The starting design is a nanobody that sits against a group 1 glycosyl transferase from Cyanophyceae, holding it with all three CDR loops. A computational interface score lies behind every effect on binding described here, and the structures too are computed rather than measured.

The target sequence is MKIAQVAPLWERVPPPSYGGIELVVSHLTDELVRRGHEVTLFASGDSQTLADLKAVYPLALRLDKYVQDYAGYETLELSQVYQHAAEFDIIHSHVGITAKQFINKLSKATFI

The starting nanobody is EVQLVESGGGLVQPGGSLRLSCVGSGRTDDISMMGWYRQAPGQEPEFLARINNRGRTLYADSVKGRFTISRDLAKSTVYLQMDYLKPEDTAVYYCNARTAYYFEKAWGQGTQVTVSS

Modelled complex:
């Protein structure tokens, strides 16, 4: 299947330390690739993945102390996902409530 | 834009080895993934191997243990070492690259590999 995995941009995938959603996204994404799915990961550009990485910002936003509009970058990421939604069979968004508001616009068979 | 040029194909006997090279040029700093595919006449294209920007690899089951992908980050170059070649490995071999920021996909023109007595 053609799967989009959409991660938050605060930390890279996988994160440099413990836990959180980015670690779950990392393990799930790589496992889906190993099972033969065509996976695209939307995450920060410093992420490490077996999937096809797409990034609206080259680093995790936490690492750039001059970035003030974190929600703006997440909205930009979601707009790229929306613009390319026809390329995917499933879009799995790990970015909060904003993604739920776009469910009917994101894909044919999307759930969060 | 990213341009890719493959080389290293040719005629080899069964059991032999070849090393394919793929050299990237243009906007190579955004490349996040490079890989190899092949297509024999009358068949669908087949994924073989890929390597990401941190050196993590994935292989198709059909070539595990015989093919090795590697990358020279300084030269924007990816290699495919092919060992214990068989007649069924005869195909045109294509290099592919994906970019992270600009959403580009690039393909080379292909290089012929023929495994025959």
């Amino acid at each position: 299947m053609k799967i989009a995995q959409v991660a938050p941009l605060w930390e890279r995938v996988p994160p440099p330390s413990y836990g959180g959603i980015e670690l779950v996204v990392s393990h799930l994404t790589d496992e889906l690739v190993r099972r033969g799915h065509e996976v695209t990961l939307f995450a920060s550009g410093d992420s490490q993945t077996l999937a096809d990485l797409k990034a609206v910002y080259p680093l995790a936003l936490r690492l750039d102390k001059y970035v003030q509009d974190y929600a703006g970058y997440e909205t930009l990421e979601l707009s790229q996902v929306y613009q390319h939604a026809a390329e995917f069979d499933i879009i799995h968004s790990h970015v909060g409530i904003t993604a739920k508001q776009f469910i009917n616009k994101l894909s044919k068979a999307t759930f969060i | 834009e990213v341009q890719l040029v493959e080389s290293g194909g040719g005629l080899v006997q069964p059991g032999g080895s070849l090393r394919l090279s793929c050299v990237g040029s243009g906007r190579t700093d955004d490349i996040s993934m490079m890989g190899w595919y092949r297509q024999a006449p009358g068949q669908e294209p087949e994924f073989l191997a890929r390597i990401n920007n941190r050196g993590r690899t994935l292989y198709a089951d059909s070539v595990k243990g015989r093919f090795t992908i590697s990358r020279d980050l300084a030269k924007s170059t990816v290699y495919l070492q092919m060992d214990y070649l068989k007649p069924e490995d005869t195909a045109v071999y294509y290099c592919n690259a994906r970019t992270a920021y600009y959403f580009e996909k690039a393909w080379g023109q292909g290089t012929q590999v023929t495994v025959s007595s």

Residues are numbered sequentially along each chain, without an antibody numbering scheme. In CDR1, the binder's Met33 rests on target Leu50. In CDR2, Arg50 and Asn52 hydrogen-bond to the backbone of target Leu50 and Thr49, Arg54 lies against target Gln48, and Arg56 reaches target Asp30. CDR3 runs along a strand of the target. There the binder's Arg98 forms a salt bridge with target Asp52, Thr99 and Ala100 make backbone hydrogen bonds to target Lys54 and Ala55, and Tyr101 touches target Val56. The binder's Phe103 lies against target Phe42, Lys54 and His84.

We begin by changing the binder's arginine 56 to leucine. This mutant's affinity is estimated to be higher than that of the starting design. The arginine pairs with target Asp30 and touches target Leu50, but it also brings its positive charge close to target Arg34. Leucine gives up both the attraction and the repulsion and settles against target Thr49, so a neutral side chain may suit this mixed patch better. Elsewhere, binder Leu58 meets target Val33, binder Tyr101 shifts from target Val56 to Ala55, and the backbone of binder Tyr102 bonds to target Lys54. This mutant becomes the working design, the reference for comparison and the base for further edits.

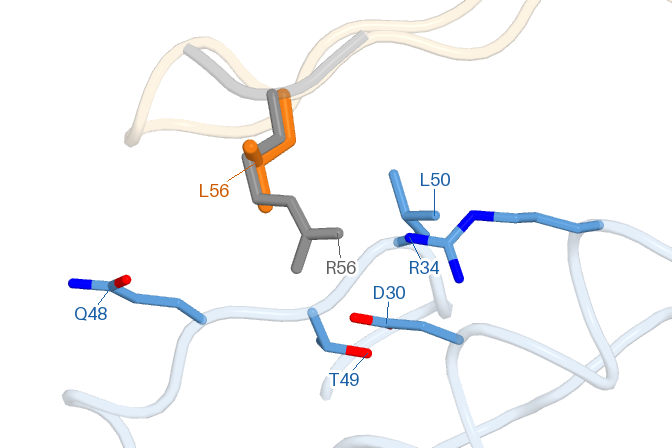
Arginine 56 to leucine, with the old side chain in gray, the new one in orange, and target Asp30, Arg34, Gln48, Thr49 and Leu50 in blue. The close-ups each come from a single predicted structure, whose polar contacts are dashed; the discussion ignores those that don't recur across predictions.

Next we try methionine 33 to arginine, and predicted binding drops sharply. In the working design the methionine only grazes target Thr49, Leu50 and Ala51, yet the mutant cannot be placed on the target with confidence. Perhaps these uncharged residues offer a bulky cation too little compensation for the water it must shed. Methionine stays.

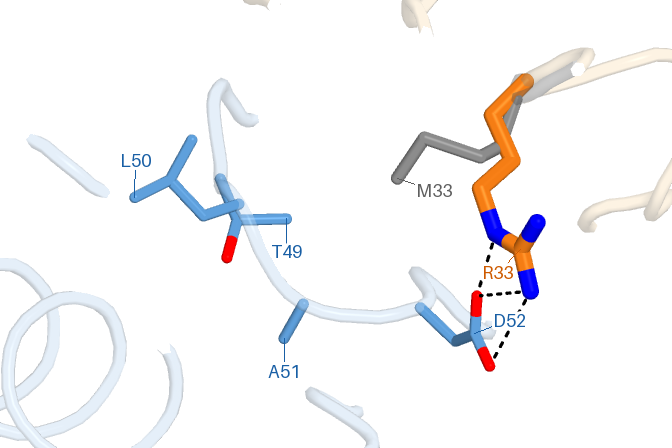
Methionine 33 to arginine, beside target Thr49, Leu50, Ala51 and Asp52.

Changing tyrosine 102 to glycine seems, in the prediction, to diminish affinity. The backbone hydrogen bond to target Lys54 survives, so the contacts do not explain the loss. Glycine does make a chain more flexible, which could raise the cost of holding CDR3 in its bound shape. We keep the tyrosine.

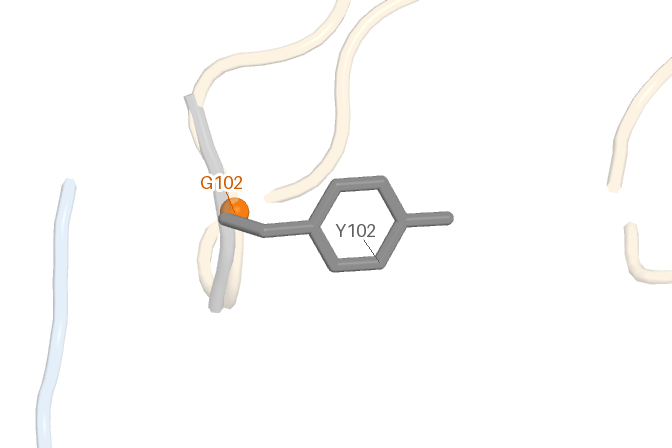
Tyrosine 102 to glycine, with no target residue close enough to draw.

For the mutant combining arginine 54 to tyrosine with alanine 100 to leucine, the computed affinity improves. Tyrosine lies against target Gln48, as the arginine did. Leucine keeps the alanine's contact with target Leu53 and its backbone bond to target Ala55, and also reaches target Gly45, while binder Leu58 slips off target Val33. Burying more nonpolar surface is a plausible benefit, but we cannot divide the credit between edits made together. Both enter the working design.

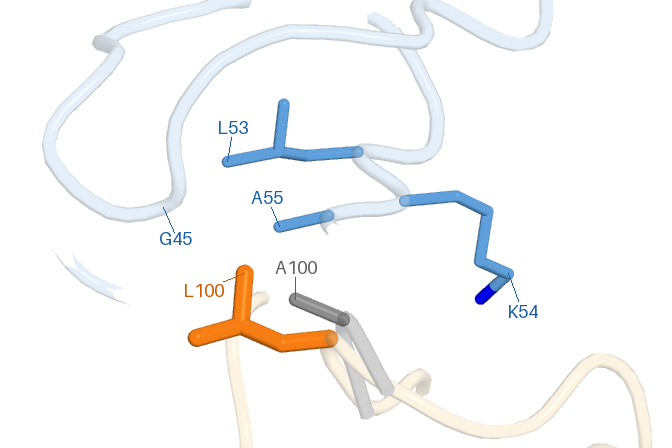
Alanine 100 to leucine, beside target Gly45, Leu53, Lys54 and Ala55.

Our model suggests that changing phenylalanine 103 to tyrosine hinders recognition of the target. The phenylalanine fits against target Phe42, Lys54 and His84, whereas the tyrosine finds no lasting contact. The backbone bond to target Lys54 passes from binder Tyr102 to Tyr101, which leaves target Ala55, and binder Leu56 gains contact with target Gln48 and Thr49. The added hydroxyl probably lacks room or a partner at this site, and so displaces the ring. Phenylalanine stays.

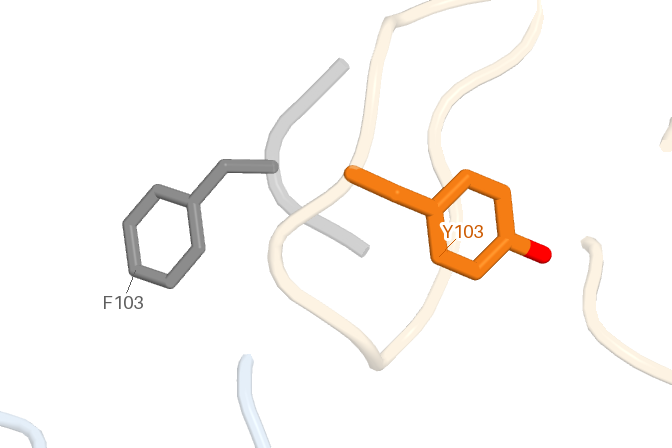
Phenylalanine 103 to tyrosine, with the old binder laid onto the new pose and no target residue close enough to draw.

With tyrosine 101 changed to glutamine, affinity is estimated to be close to that of the working design. The tyrosine rests on target Ala55, while the glutamine only brushes target Ala55 and Gln80. Binder Leu56 again gains contact with target Gln48 and Thr49. Either the ring contributes little or that gain offsets its loss. The working design is unchanged.

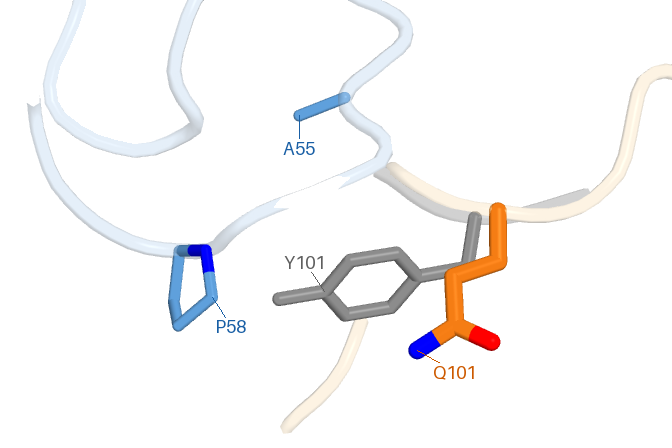
Tyrosine 101 to glutamine, beside target Ala55 and Pro58.

We try arginine 98 to lysine together with phenylalanine 103 to tyrosine, and binding falls steeply, according to the model. Lysine keeps the salt bridge to target Asp52 but loses the arginine's close packing against it. Tyr103 retains only target His84. Binder Tyr102 moves onto target Phe42, Lys54 and His84 at the expense of its backbone bond, and binder Tyr101 leaves target Ala55. Since the edit at 103 costs less on its own, the lysine probably adds to the damage, which suggests that arginine's flat guanidinium group supplies more than charge. Neither edit is kept.

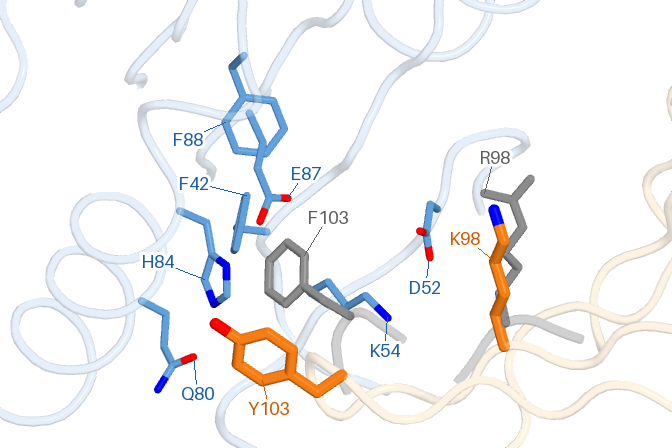
Arginine 98 to lysine and phenylalanine 103 to tyrosine, with target residues including Phe42, Asp52, Lys54 and His84.

Pairing arginine 50 to tyrosine with tyrosine 102 to histidine appears to diminish predicted affinity greatly. The original residues hydrogen-bond to the backbone of target Leu50 and to target Lys54, respectively, and the mutant has no reliable bound arrangement. A rigid ring may be unable to reproduce the arginine's bond, although the histidine could also be responsible. We discard both edits.

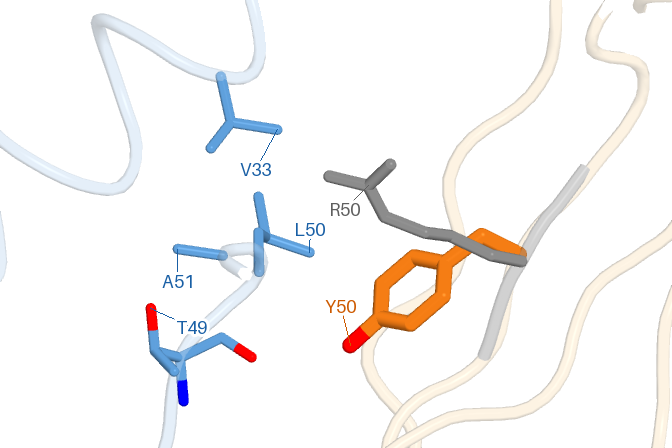
Arginine 50 to tyrosine, with the mutant laid onto the earlier design's pose near target Val33, Thr49, Leu50 and Ala51.

For the mutant with tyrosine 54 to arginine and leucine 58 to alanine, the modelled affinity declines markedly. The restored arginine touches target Thr49 as well as Gln48, and binder Leu56 meets target Leu50. Alanine loses the leucine's faint contact with target Val33. These small shifts do not explain so large a drop, and either edit may contribute. The working design stands.

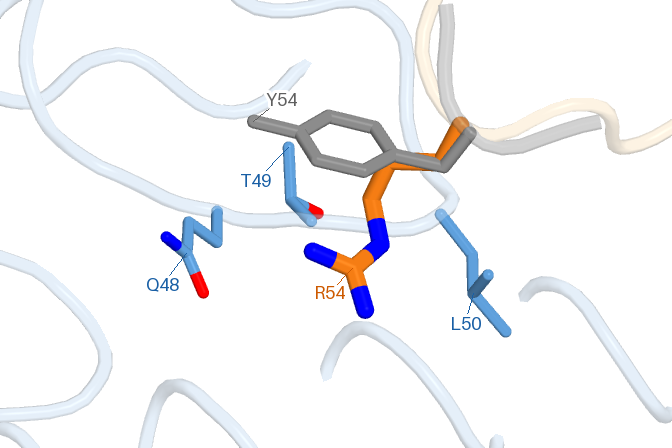
Tyrosine 54 to arginine, with the old binder laid onto the new pose near target Gln48, Thr49 and Leu50.

Our model suggests that tyrosine 54 to arginine, combined with arginine 98 to isoleucine, strongly hinders recognition. Position 54 still lies against target Gln48. Isoleucine touches target Asp52 but cannot form a salt bridge, and binder Arg50 takes up that pairing. Binder Leu56 and Phe103 also gain contact with target Leu50 and Glu87, respectively. A nonpolar group against a carboxylate is a likely liability, though we cannot separate it from the edit at 54. Neither is carried forward.

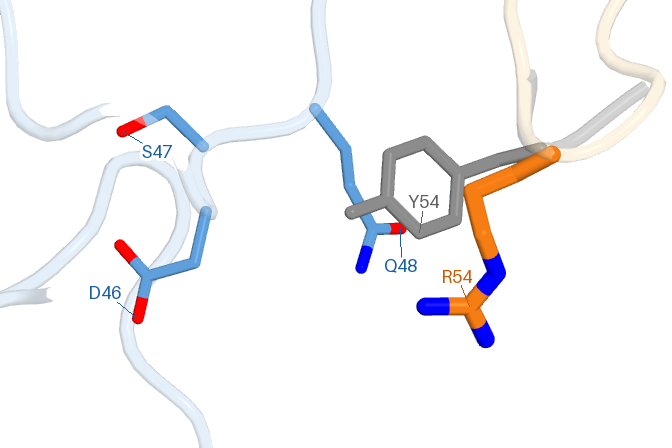
Tyrosine 54 to arginine, beside target Asp46, Ser47 and Gln48.

After changing asparagine 52 to serine, the estimated affinity is about the same as the working design's. The shorter serine loses the hydrogen bond to the backbone of target Thr49 and scarcely reaches that residue, while binder Leu56 gains contact with it. The bond may be worth little, as often happens when water can take a polar group's place. Asparagine stays.

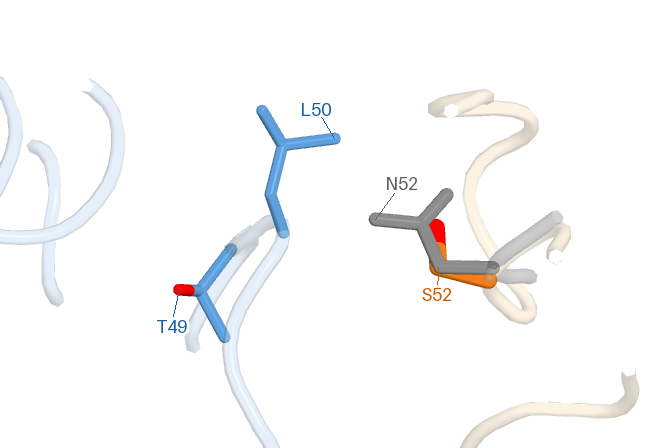
Asparagine 52 to serine, beside target Thr49 and Leu50.

We try arginine 50 to methionine with asparagine 52 to threonine, and computed binding drops heavily. Both original side chains bond to the target backbone, at Leu50 and Thr49, and no dependable complex emerges for the mutant. Methionine cannot donate the arginine's hydrogen bond. The tolerance for serine at 52 points suspicion toward position 50, but threonine is branched and has not been tested alone. Both edits are dropped.

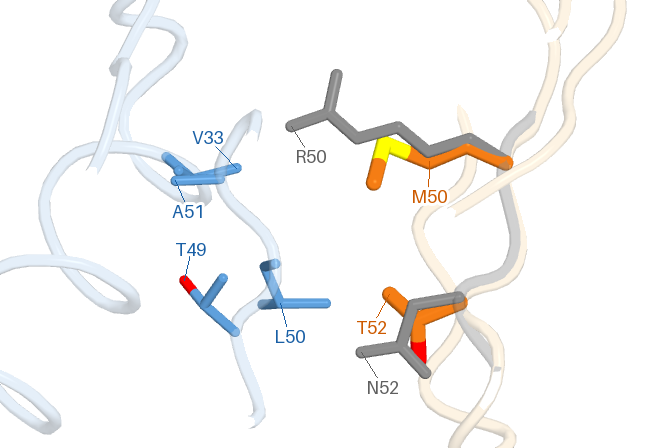
Arginine 50 to methionine and asparagine 52 to threonine, with the mutant laid onto the earlier design's pose near target Val33, Thr49, Leu50 and Ala51.

Changing threonine 99 to serine seems to leave predicted affinity intact. Both residues bond to target Lys54 through their backbone, so removing a methyl group takes away no evident contact. Binder Leu56 gains contact with target Thr49. The serine is not adopted.

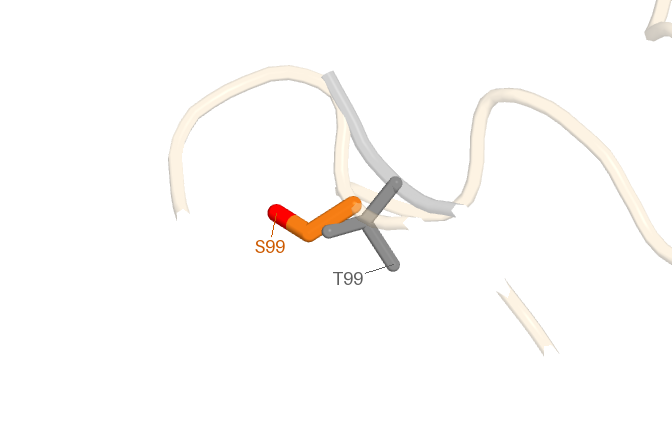
Threonine 99 to serine, with no target residue close enough to draw.

For the phenylalanine 103 to threonine mutant, the expected affinity declines severely. The ring's contacts with target Phe42, Lys54 and His84 give way to a complex too uncertain to interpret. A small polar side chain presumably cannot cover that surface. Taken with the tyrosine result, this suggests that the site needs both the size and the nonpolar edge of phenylalanine, which we retain.

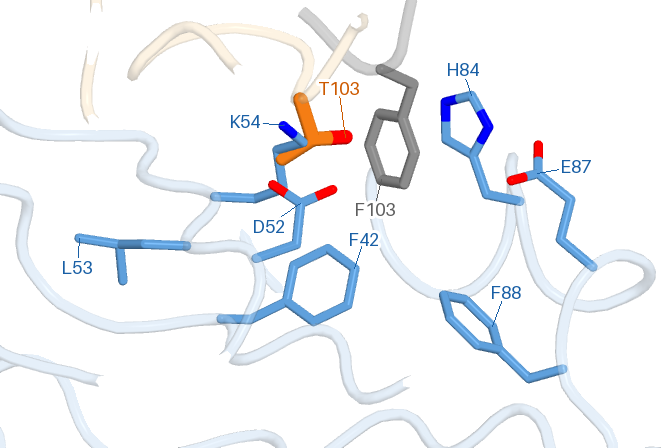
Phenylalanine 103 to threonine, with the mutant laid onto the earlier design's pose near target residues including Phe42, Lys54 and His84.

Our model suggests that changing tyrosine 54 to threonine has little effect on recognition. Threonine lies against target Gln48 just as tyrosine does, so an aromatic ring appears unnecessary here. The working design keeps its tyrosine.

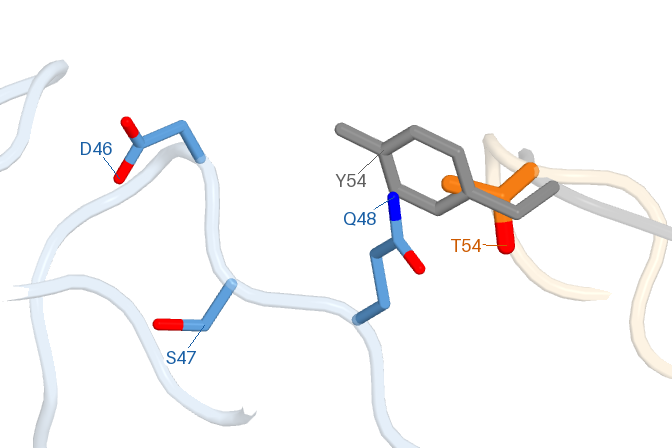
Tyrosine 54 to threonine, beside target Asp46, Ser47 and Gln48.

With threonine 99 changed to phenylalanine, affinity is estimated to be higher than that of the working design. The backbone bond to target Lys54 persists, and the ring makes no target contact of its own. The gains lie in CDR2, where Leu56 meets target Gln48 and Thr49 and Leu58 returns to target Val33. The ring may help seat the binder indirectly, but similar Leu56 contacts appear in mutants that do not improve, so the cause is uncertain. This edit is carried forward.

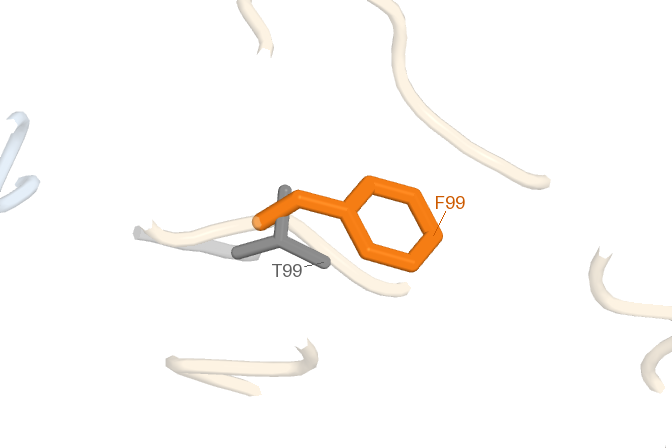
Threonine 99 to phenylalanine, with no target residue close enough to draw.

The best design overall thus carries arginine 54 to tyrosine, arginine 56 to leucine, threonine 99 to phenylalanine and alanine 100 to leucine. Its interface is modelled with confidence, and it is predicted to bind far better than the start.

Its sequence is EVQLVESGGGLVQPGGSLRLSCVGSGRTDDISMMGWYRQAPGQEPEFLARINNYGLTLYADSVKGRFTISRDLAKSTVYLQMDYLKPEDTAVYYCNARFLYYFEKAWGQGTQVTVSS

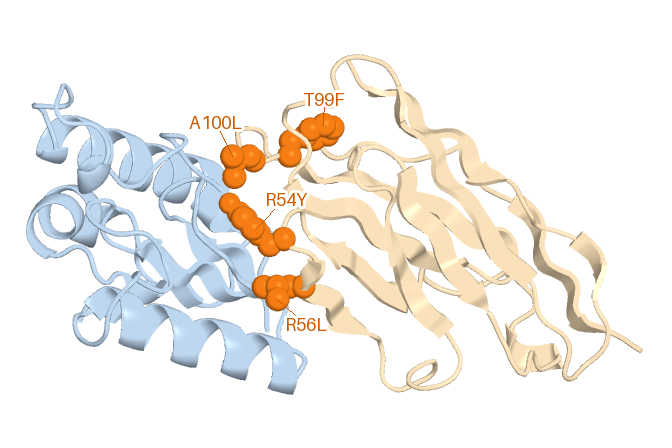
The whole final complex, with the target in pale blue, the binder in pale orange, and the side chains that differ from the start as orange spheres.

For this target, the predictions favor a CDR3 that makes backbone hydrogen bonds to target Lys54 and Ala55, anchored by Arg98 on target Asp52 and by Phe103 on target Phe42, Lys54 and His84. Between those anchors they favor phenylalanine at 99 and accommodate leucine at 100, against target Gly45, Leu53 and Ala55. In CDR2 they favor neutral Leu56 beside target Gln48 and Thr49, with tyrosine or threonine at 54. They also support keeping Arg50 for its bond to the backbone of target Leu50, although the evidence for binder positions 50, 98 and 100 comes only from paired edits. Serine at 52 and glutamine at 101 are tolerated. The predictions argue against arginine at binder positions 33 and 56, glycine at 102, and tyrosine or threonine at 103, and more tentatively against restoring arginine at 54 or replacing it at 50 or 98.